Engineer: The target is a bacterial CDGSH-type iron-binding zinc finger domain-containing protein: MKMEERTTISTYENGPFLVTGGLFRIVDADGDEFPVEKETIALCRCGASMKKPFCDGMHSKVGFRAAERSVREGA

The starting design is an antibody Fv: VH: EVKLLESGPGLVQPSQTLSLTCTVSGFSLTKYIVSWVRQPPGKGLEWIAAIYGGGNTNYNSALKSRLSINRDTSKSQVFLKMNSLQTEDTAIYFCTRDPYDGDLDYWGPGTMVTVSS VL: DIQMTQSPPSLSASLGDKVTITCQASQDVEFMVAWYQQKPGKAPRQLIRYVKELDLGTPSRFSGSGSGRDFSFSISNVASEDIASYYCLQDTGSLTFGAGTKLEIK

Predicted structure:
Amino acid sequence: MKMEERTTISTYENGPFLVTGGLFRIVDADGDEFPVEKETIALCRCGASMKKPFCDGMHSKVGFRAAERSVREGA
Amino acid sequence: EVKLLESGPGLVQPSQTLSLTCTVSGFSLTKYIVSWVRQPPGKGLEWIAAIYGGGNTNYNSALKSRLSINRDTSKSQVFLKMNSLQTEDTAIYFCTRDPYDGDLDYWGPGTMVTVSS
Amino acid sequence: DIQMTQSPPSLSASLGDKVTITCQASQDVEFMVAWYQQKPGKAPRQLIRYVKELDLGTPSRFSGSGSGRDFSFSISNVASEDIASYYCLQDTGSLTFGAGTKLEIK
């Protein structure tokens, strides 16, 4: 990714963390890597995924709610 | 090189139990999910069951009472059993790899199962 | 369970046409939708994941769009090798395919 300079983690409204930028590893509690072959991945935010740590869409089924926005001056 | 290959009996009679084997290579059963998908002749695809890297399972709710999925990780094999077969269970049965960061990316060629007297 | 209502069940197109297939989920599935191609006598092949992300080796004339409950799949410049059935797939812990769309060339 010659034009990308850092990994971005985006929060979807009522959904997963979306990770882009392509230069990351995901490890379990023992330090072993999860297979990651794609440059864009979605991580579970709701805690209900059957594919943890990855999103499998369970946030929609369980009605997960999270719509936080960054704090802005003058708001 | 990721490969999946189904094997099974071909022809079975109604009320019998179907036993299918999926033999995999090129990936670890402890790192990927393996799913079974079936397709009746001339019809669409139906997901049946999955076994996860940790050994936990998930089943199509309409079929769950008749299904069992197991594995032998040392032999790289996944097994599907379906009880109480009926003619409506006639289909091509595929095993397919389901990565944790995606869905159903590699498929076996499928094995035809005919349920007939 | 989530249903995926796929339309149309069949399409007839001329070479070079643009065709569009739709899937509607029975509830919000956000972006957990993939599209599969199945040529006669073959296993399905993933073309698109996450609504619009082309799989490696998928020609750029294939595209996907949508969000929430409504999803579309398009083939621009239809070619003879595109004769196949096409399926949407949703994932919300359980997997559900649409009923499929058979594409024929007239």
């Amino acid at each position: 990714m010659k034009m990308e300079e850092r990994t971005t983690i985006s929060t979807y409204e009522n959904g997963p963390f979306l990770v882009t930028g392509g230069l990351f590893r995901i490890v379990d509690a023992d330090g072993d890597e999860f297979p990651v072959e794609k440059e864009t991945i979605a991580l579970c935010r709701c805690g209900a995924s059957m594919k943890k740590p990855f999103c499998d869409g369970m946030h929609s089924k369980v009605g997960f709610r999270a719509a936080e926005r960054s704090v802005r001056e003058g708001a | 090189e990721v490969k999946l290959l189904e094997s099974g009996p071909g022809l079975v009679q109604p009320s019998q139990t179907l036993s299918l084997t999926c033999t995999v290579s090129g990936f670890s059963l402890t790192k990927y999910i393996v799913s079974w998908v079936r397709q009746p002749p001339g019809k669409g695809l139906e997901w049946i069951a999955a076994i996860y890297g940790g050994g936990n399972t998930n089943y199509n709710s309409a079929l769950k009472s008749r299904l069992s999925i197991n594995r032998d990780t040392s032999k790289s094999q996944v097994f599907l059993k379906m009880n109480s077969l009926q003619t409506e269970d006639t289909a091509i049965y595929f095993c397919t790899r389901d990565p944790y960061d995606g869905d159903l990316d590699y498929w076996g060629p499928g094995t035809m199962v005919t349920v007939s007297s | 369970d989530i249903q995926m209502t796929q339309s149309p069940p069949s399409l007839s197109a001329s070479l070079g046409d643009k065709v569009t297939i739709t899937c509607q989920a029975s509830q919000d599935v956000e972006f957990m939708v993939a599209w599969y191609q199945q040529k006669p006598g073959k296993a399905p092949r993933q073309l698109i994941r996450y609504v619009k992300e082309l799989d490696l080796g998928t020609p750029s004339r294939f595209s996907g769009s949508g969000s929430g409950r409504d999803f579309s799949f398009s083939i621009s410049n239809v070619a003879s090798e595109d004769i196949a059935s096409y399926y949407c797939l949703q994932d919300t812990g359980s997997l559900t395919f649409g009923a499929g769309t058979k594409l024929e060339i007239k």

How does it sit?

Analyst: The modeling gives it no reliable placement. Every structure here is computed, so each binding effect is a prediction, not a measurement. HC and LC mark the antibody's heavy and light chains, each numbered sequentially; target residues are identified as such.

Engineer: HC Y100N/D101G changes CDR-H3, whose contacts are unknown. Tighter or looser binding?

Analyst: Predicted looser. The mutant also lacks a dependable pose, so contacts cannot explain it.

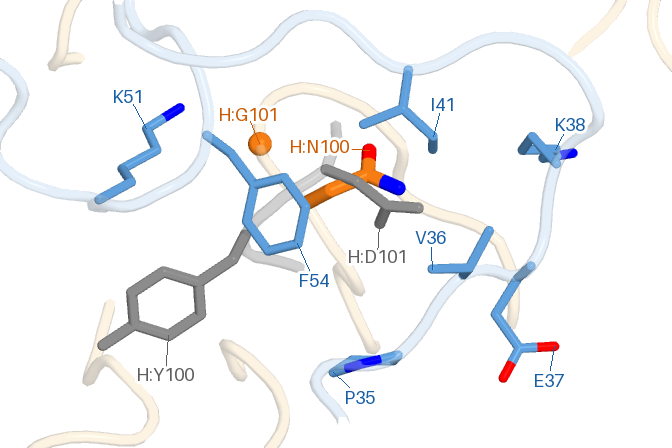
HC Y100N/D101G near target P35, K38, K51 and F54, with old side chains gray, new ones orange and target residues blue. Each close-up shows one of several predicted models, with close polar atoms joined by dashes; the text counts only contacts that most of the models share.

Engineer: True or false: HC N58Q in CDR-H2 with LC G93S in CDR-L3, neither site having known contacts, strengthens binding.

Analyst: False; predicted binding is essentially unchanged, and the placement stays uncertain.

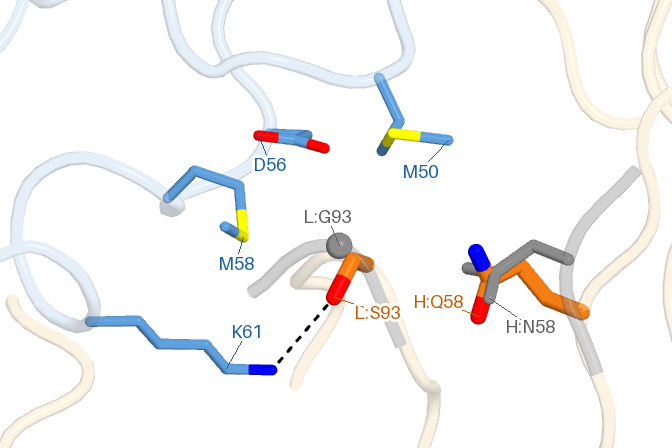
HC N58Q and LC G93S near target M50, D56 and M58.

Engineer: Still without known contacts, what is the net effect of HC Y32H in CDR-H1 plus LC M32F/G93P in CDR-L1 and CDR-L3?

Analyst: A predicted gain, making this the running best. A pose emerges, with LC F32 against target C55, G57 and H59, and LC P93 against target D56 and M58. HC H32 makes no stable contact. A flat ring and a stiffer loop may suit this patch, though no substitution is isolated.

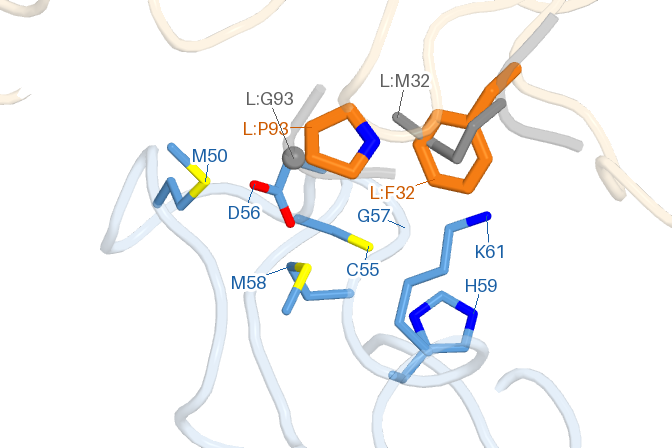
LC M32F/G93P near target C55, D56, G57, M58 and H59.

Engineer: HC N58 grazes target M50, and LC F32 has that new packing. Is binding lower or higher after HC N58Q with LC F32M?

Analyst: Lower, as predicted, and the pose becomes unreliable. HC N58Q appeared in a neutral pair earlier, so losing the ring is the likelier cause.

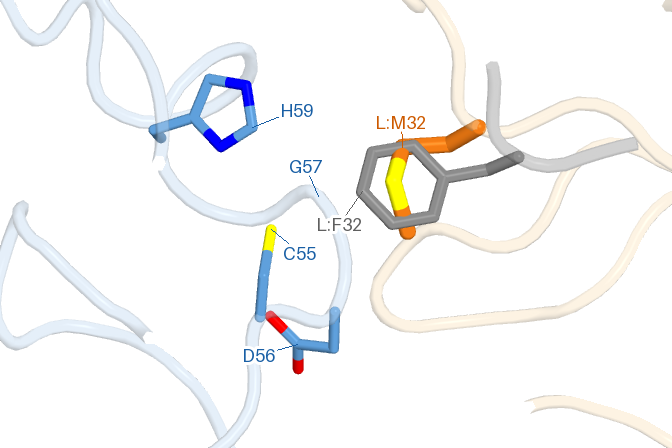
LC F32M near target C55, G57 and H59.

Engineer: HC Y100 rests on target K51 and F54; LC V33 in CDR-L1 has no lasting contact. Tighter or looser after HC Y100N with LC V33L?

Analyst: Predicted tighter; this becomes the running best. HC N100 still meets target F54, and its backbone hydrogen-bonds to target K51, while LC L33 stays off the interface. HC N56 gains a hydrogen bond to target M50's backbone, though some other contacts go. The smaller residue may let CDR-H3 reseat, but its earlier mutant fared worse, so context seems to matter.

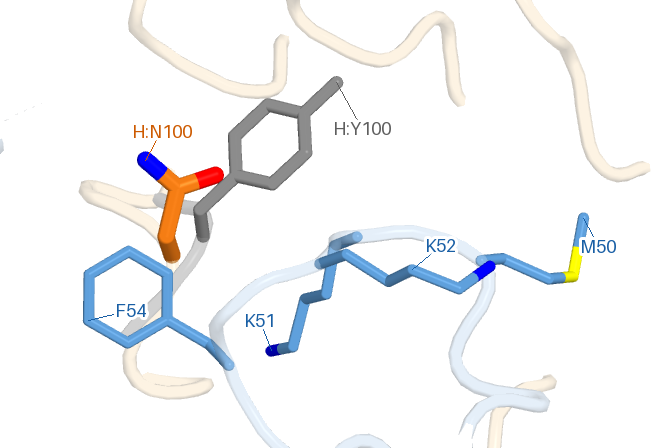
HC Y100N near target M50, K51 and F54.

Engineer: HC G54 in CDR-H2 and LC V51 in CDR-L2 stay clear of the target. True or false: HC G54K with LC V51T strengthens binding.

Analyst: False; predicted binding weakens. Neither new residue engages, but LC E30 loses its hydrogen bond to target S60, suggesting an indirect effect.

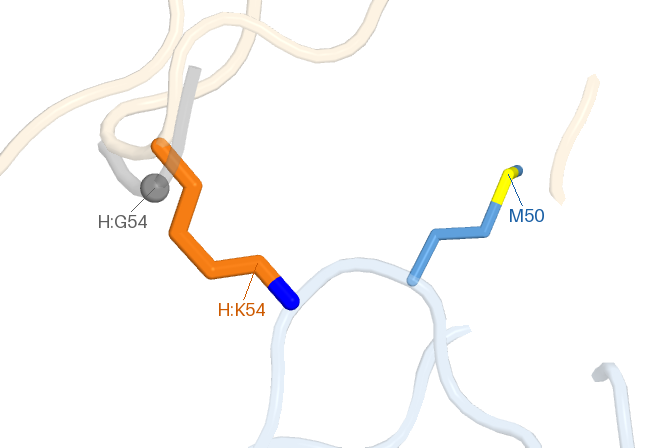
HC G54K near target M50.

Engineer: HC Y52 in CDR-H2 lies against target M50 and K51, HC N100 holds target K51 and F54, and HC D105 in CDR-H3 sits near the like-charged target E37. What is the net effect of HC Y52L/N100F/D105H?

Analyst: A large predicted loss, with no trustworthy pose. Disturbing both contacts with target K51 may outweigh any relief of repulsion.

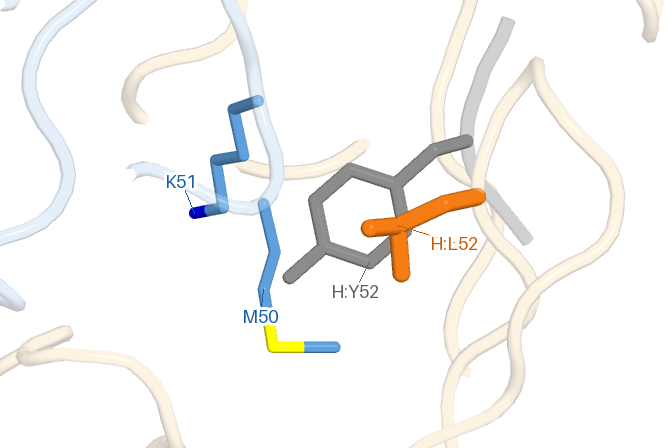
HC Y52L near target M50 and K51.

Engineer: Beside HC Y52's packing, HC N56 bonds to target M50's backbone, and LC Q27 in CDR-L1 brushes target K61. Lower or higher after HC Y52D/N56G with LC Q27F?

Analyst: Predicted far lower, again without a settled pose. Both mutants lacking HC Y52 fare badly, suggesting its ring supports the long side chains of target M50 and K51, though both carry other changes.

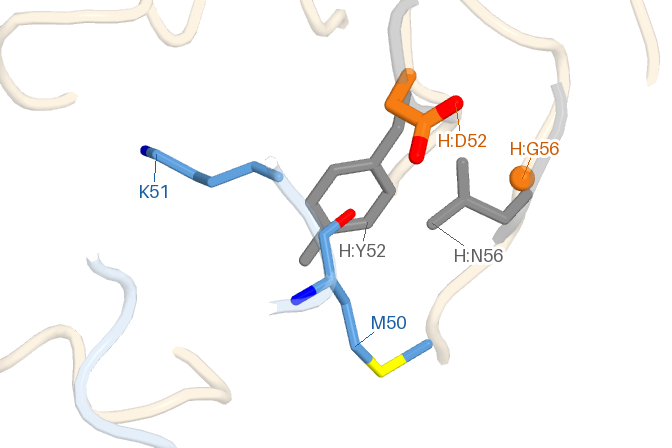
HC Y52D/N56G near target M50 and K51.

Engineer: In CDR-H3, HC P99 skims target P35, and HC D101 forms a salt bridge with target K38. Tighter or looser after HC P99T/D101T?

Analyst: Neither, really, in the prediction. HC T99 makes no lasting contact, and HC T101 shifts to target F54. The salt bridges from HC D101 and D103 to target K38 go, perhaps offset by new LC packing on target I41 and A42.

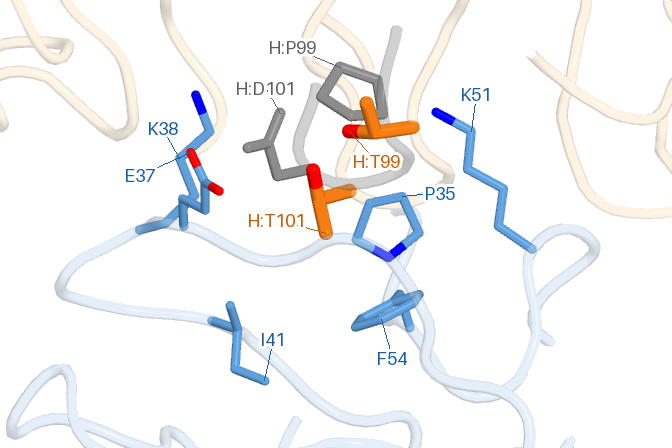
HC P99T/D101T near target P35, K38, I41 and F54.

Engineer: HC T57 in CDR-H2 and G102 in CDR-H3 lightly touch target M50 and K51, respectively; LC P93 nestles against target M50, D56 and M58. True or false: HC T57I/G102Q with LC P93Y strengthens binding.

Analyst: False; predicted binding gets much weaker. HC Q102 bonds to target C55's backbone, and LC Y93 makes a backbone hydrogen bond with target D56 while meeting target M58 and K61. But HC I57 disengages, and other contacts with target M50 vanish. Added bulk may displace the loops.

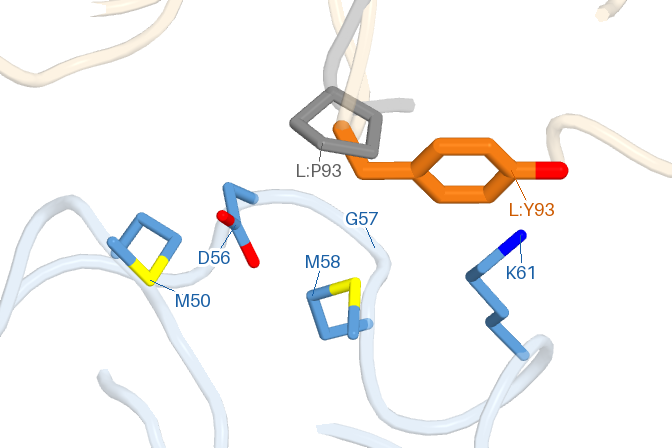
LC P93Y near target M50, D56, M58 and K61.

Engineer: HC D103 in CDR-H3 pairs with target K38. What is the net effect of HC D103Q with LC P93Y, replacing that same proline?

Analyst: A predicted loss. LC Y93 repeats its contacts, HC Q103 lets go, and salt bridges from HC D98 to target K51 and HC D101 to target K38 disappear. Lost charge pairing or the bulky tyrosine could be responsible.

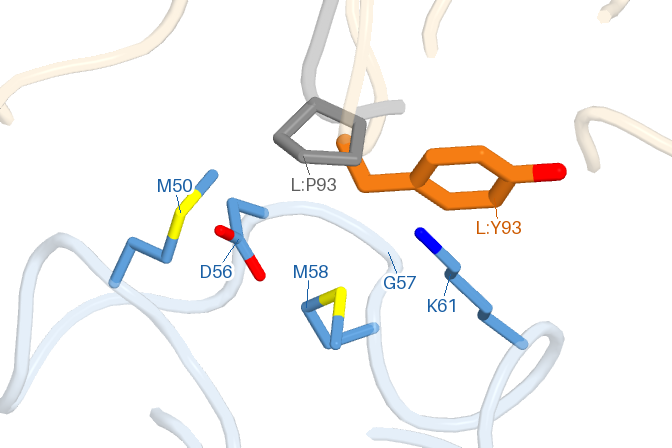
LC P93Y near target D56, G57, M58 and K61.

Engineer: HC N56 bonds to target M50's backbone, and HC D101 pairs with target K38. Lower or higher after HC N56Q/D101Q?

Analyst: Predicted higher, giving a new running best. HC Q56 packs against target M50. HC Q101 hydrogen-bonds to target P35's backbone and leans on target F54, a span its longer, neutral side chain may suit. LC D55 now pairs with target K38, and LC D91 with target K51.

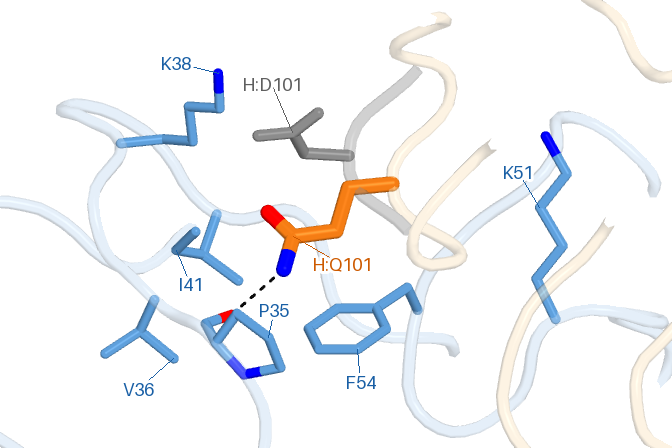
HC D101Q near target P35, K38, K51 and F54.

Engineer: HC Q101 spans target P35 and F54, while LC V51 touches nothing steadily. Tighter or looser after HC Q101G with LC V51T?

Analyst: Predicted much looser. HC G101 only grazes target K51, and LC T51 stays clear. The missing side chain probably matters, although LC V51T also appeared in an earlier weaker mutant.

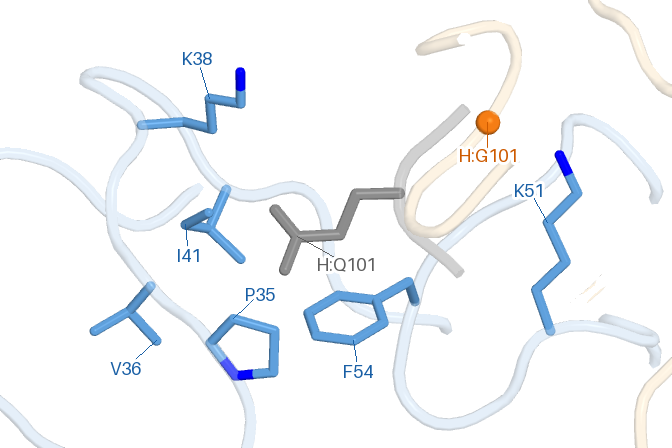
HC Q101G near target P35, K51 and F54.

Engineer: HC Q56 meets target M50, LC V29 in CDR-L1 has no stable contact, and LC D55 in CDR-L2 pairs with target K38. True or false: HC Q56N with LC V29I/D55E strengthens binding.

Analyst: False; predicted binding is about the same. LC E55 keeps the salt bridge, LC I29 stays clear, and HC N56 just brushes target M50. That hints that HC Q101 drove the earlier gain.

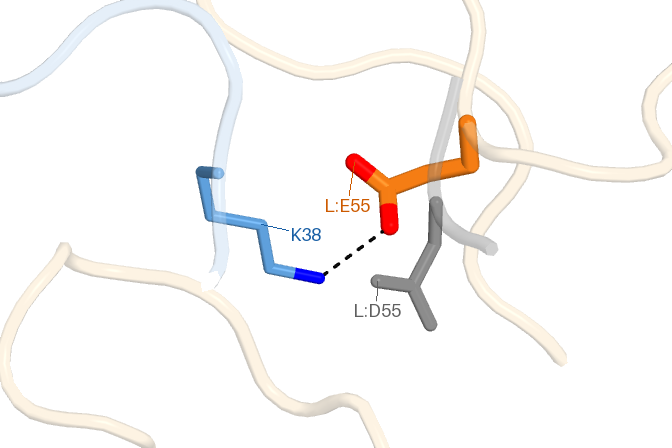
LC D55E near target K38.

Engineer: HC G102 skims target K51; LC E30 in CDR-L1 lies against target Y12 and H59, hydrogen-bonding to the histidine. What is the net effect of HC G102E with LC E30L?

Analyst: A large predicted loss. HC E102 gains a salt bridge to target K51, but HC Q101 loses its hold on target P35 and F54. LC L30 meets target P16 and H59 without the hydrogen bond. As with HC G102Q, a side chain at 102 may crowd the loop, though neither change is isolated.

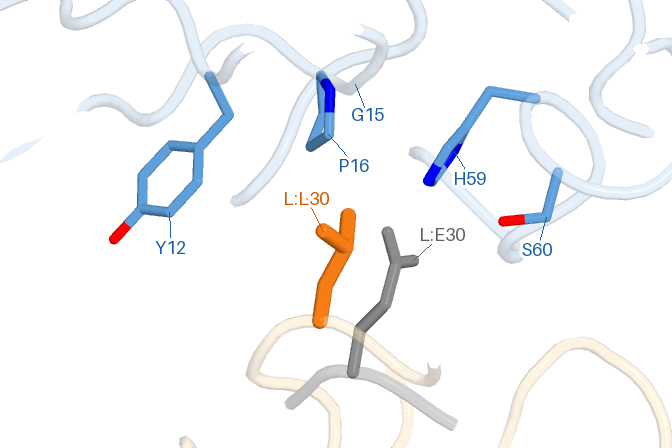
LC E30L near target Y12, P16, H59 and S60.

Engineer: Which design comes out best overall?

Analyst: The one carrying HC Y32H/N56Q/Y100N/D101Q and LC M32F/V33L/G93P: VH: EVKLLESGPGLVQPSQTLSLTCTVSGFSLTKHIVSWVRQPPGKGLEWIAAIYGGGQTNYNSALKSRLSINRDTSKSQVFLKMNSLQTEDTAIYFCTRDPNQGDLDYWGPGTMVTVSS VL: DIQMTQSPPSLSASLGDKVTITCQASQDVEFFLAWYQQKPGKAPRQLIRYVKELDLGTPSRFSGSGSGRDFSFSISNVASEDIASYYCLQDTPSLTFGAGTKLEIK

It is predicted to bind far better than the start, with moderate confidence in its interface.

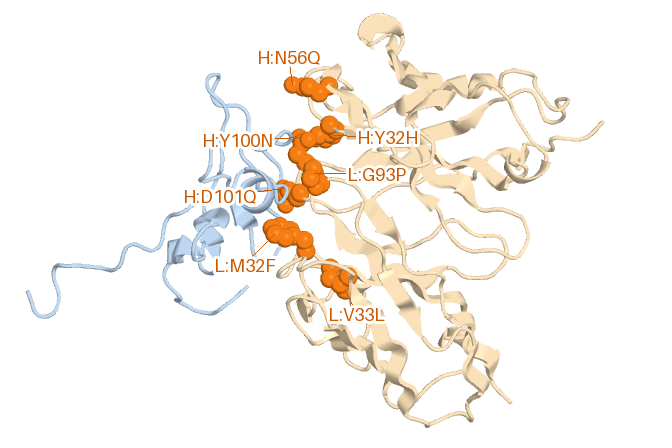
The final complex, with the target pale blue, the binder pale orange and side chains differing from the start as orange spheres.

Engineer: What does this target want from a binder?

Analyst: The predictions favor aromatic rings at LC 32, against target C55, G57 and H59, and at HC 52, against target M50 and K51. They favor proline at LC 93 by target D56 and M58, a compact HC N100 by target F54, and HC Q101 reaching target P35's backbone.

In the model, acidic HC D98 and LC D91 pair with target K51, and either acid at LC 55 serves target K38. LC E30 bonds to target H59, LC F31 covers target Y12 and L18, and LC R49, Y50 and E53 gather around target T40.

Mostly from combined substitutions, the predictions argue against removing the rings at LC 32 and HC 52, glycine at HC 101, bulk at HC 102 or LC 93, and adding a salt bridge at the expense of established packing.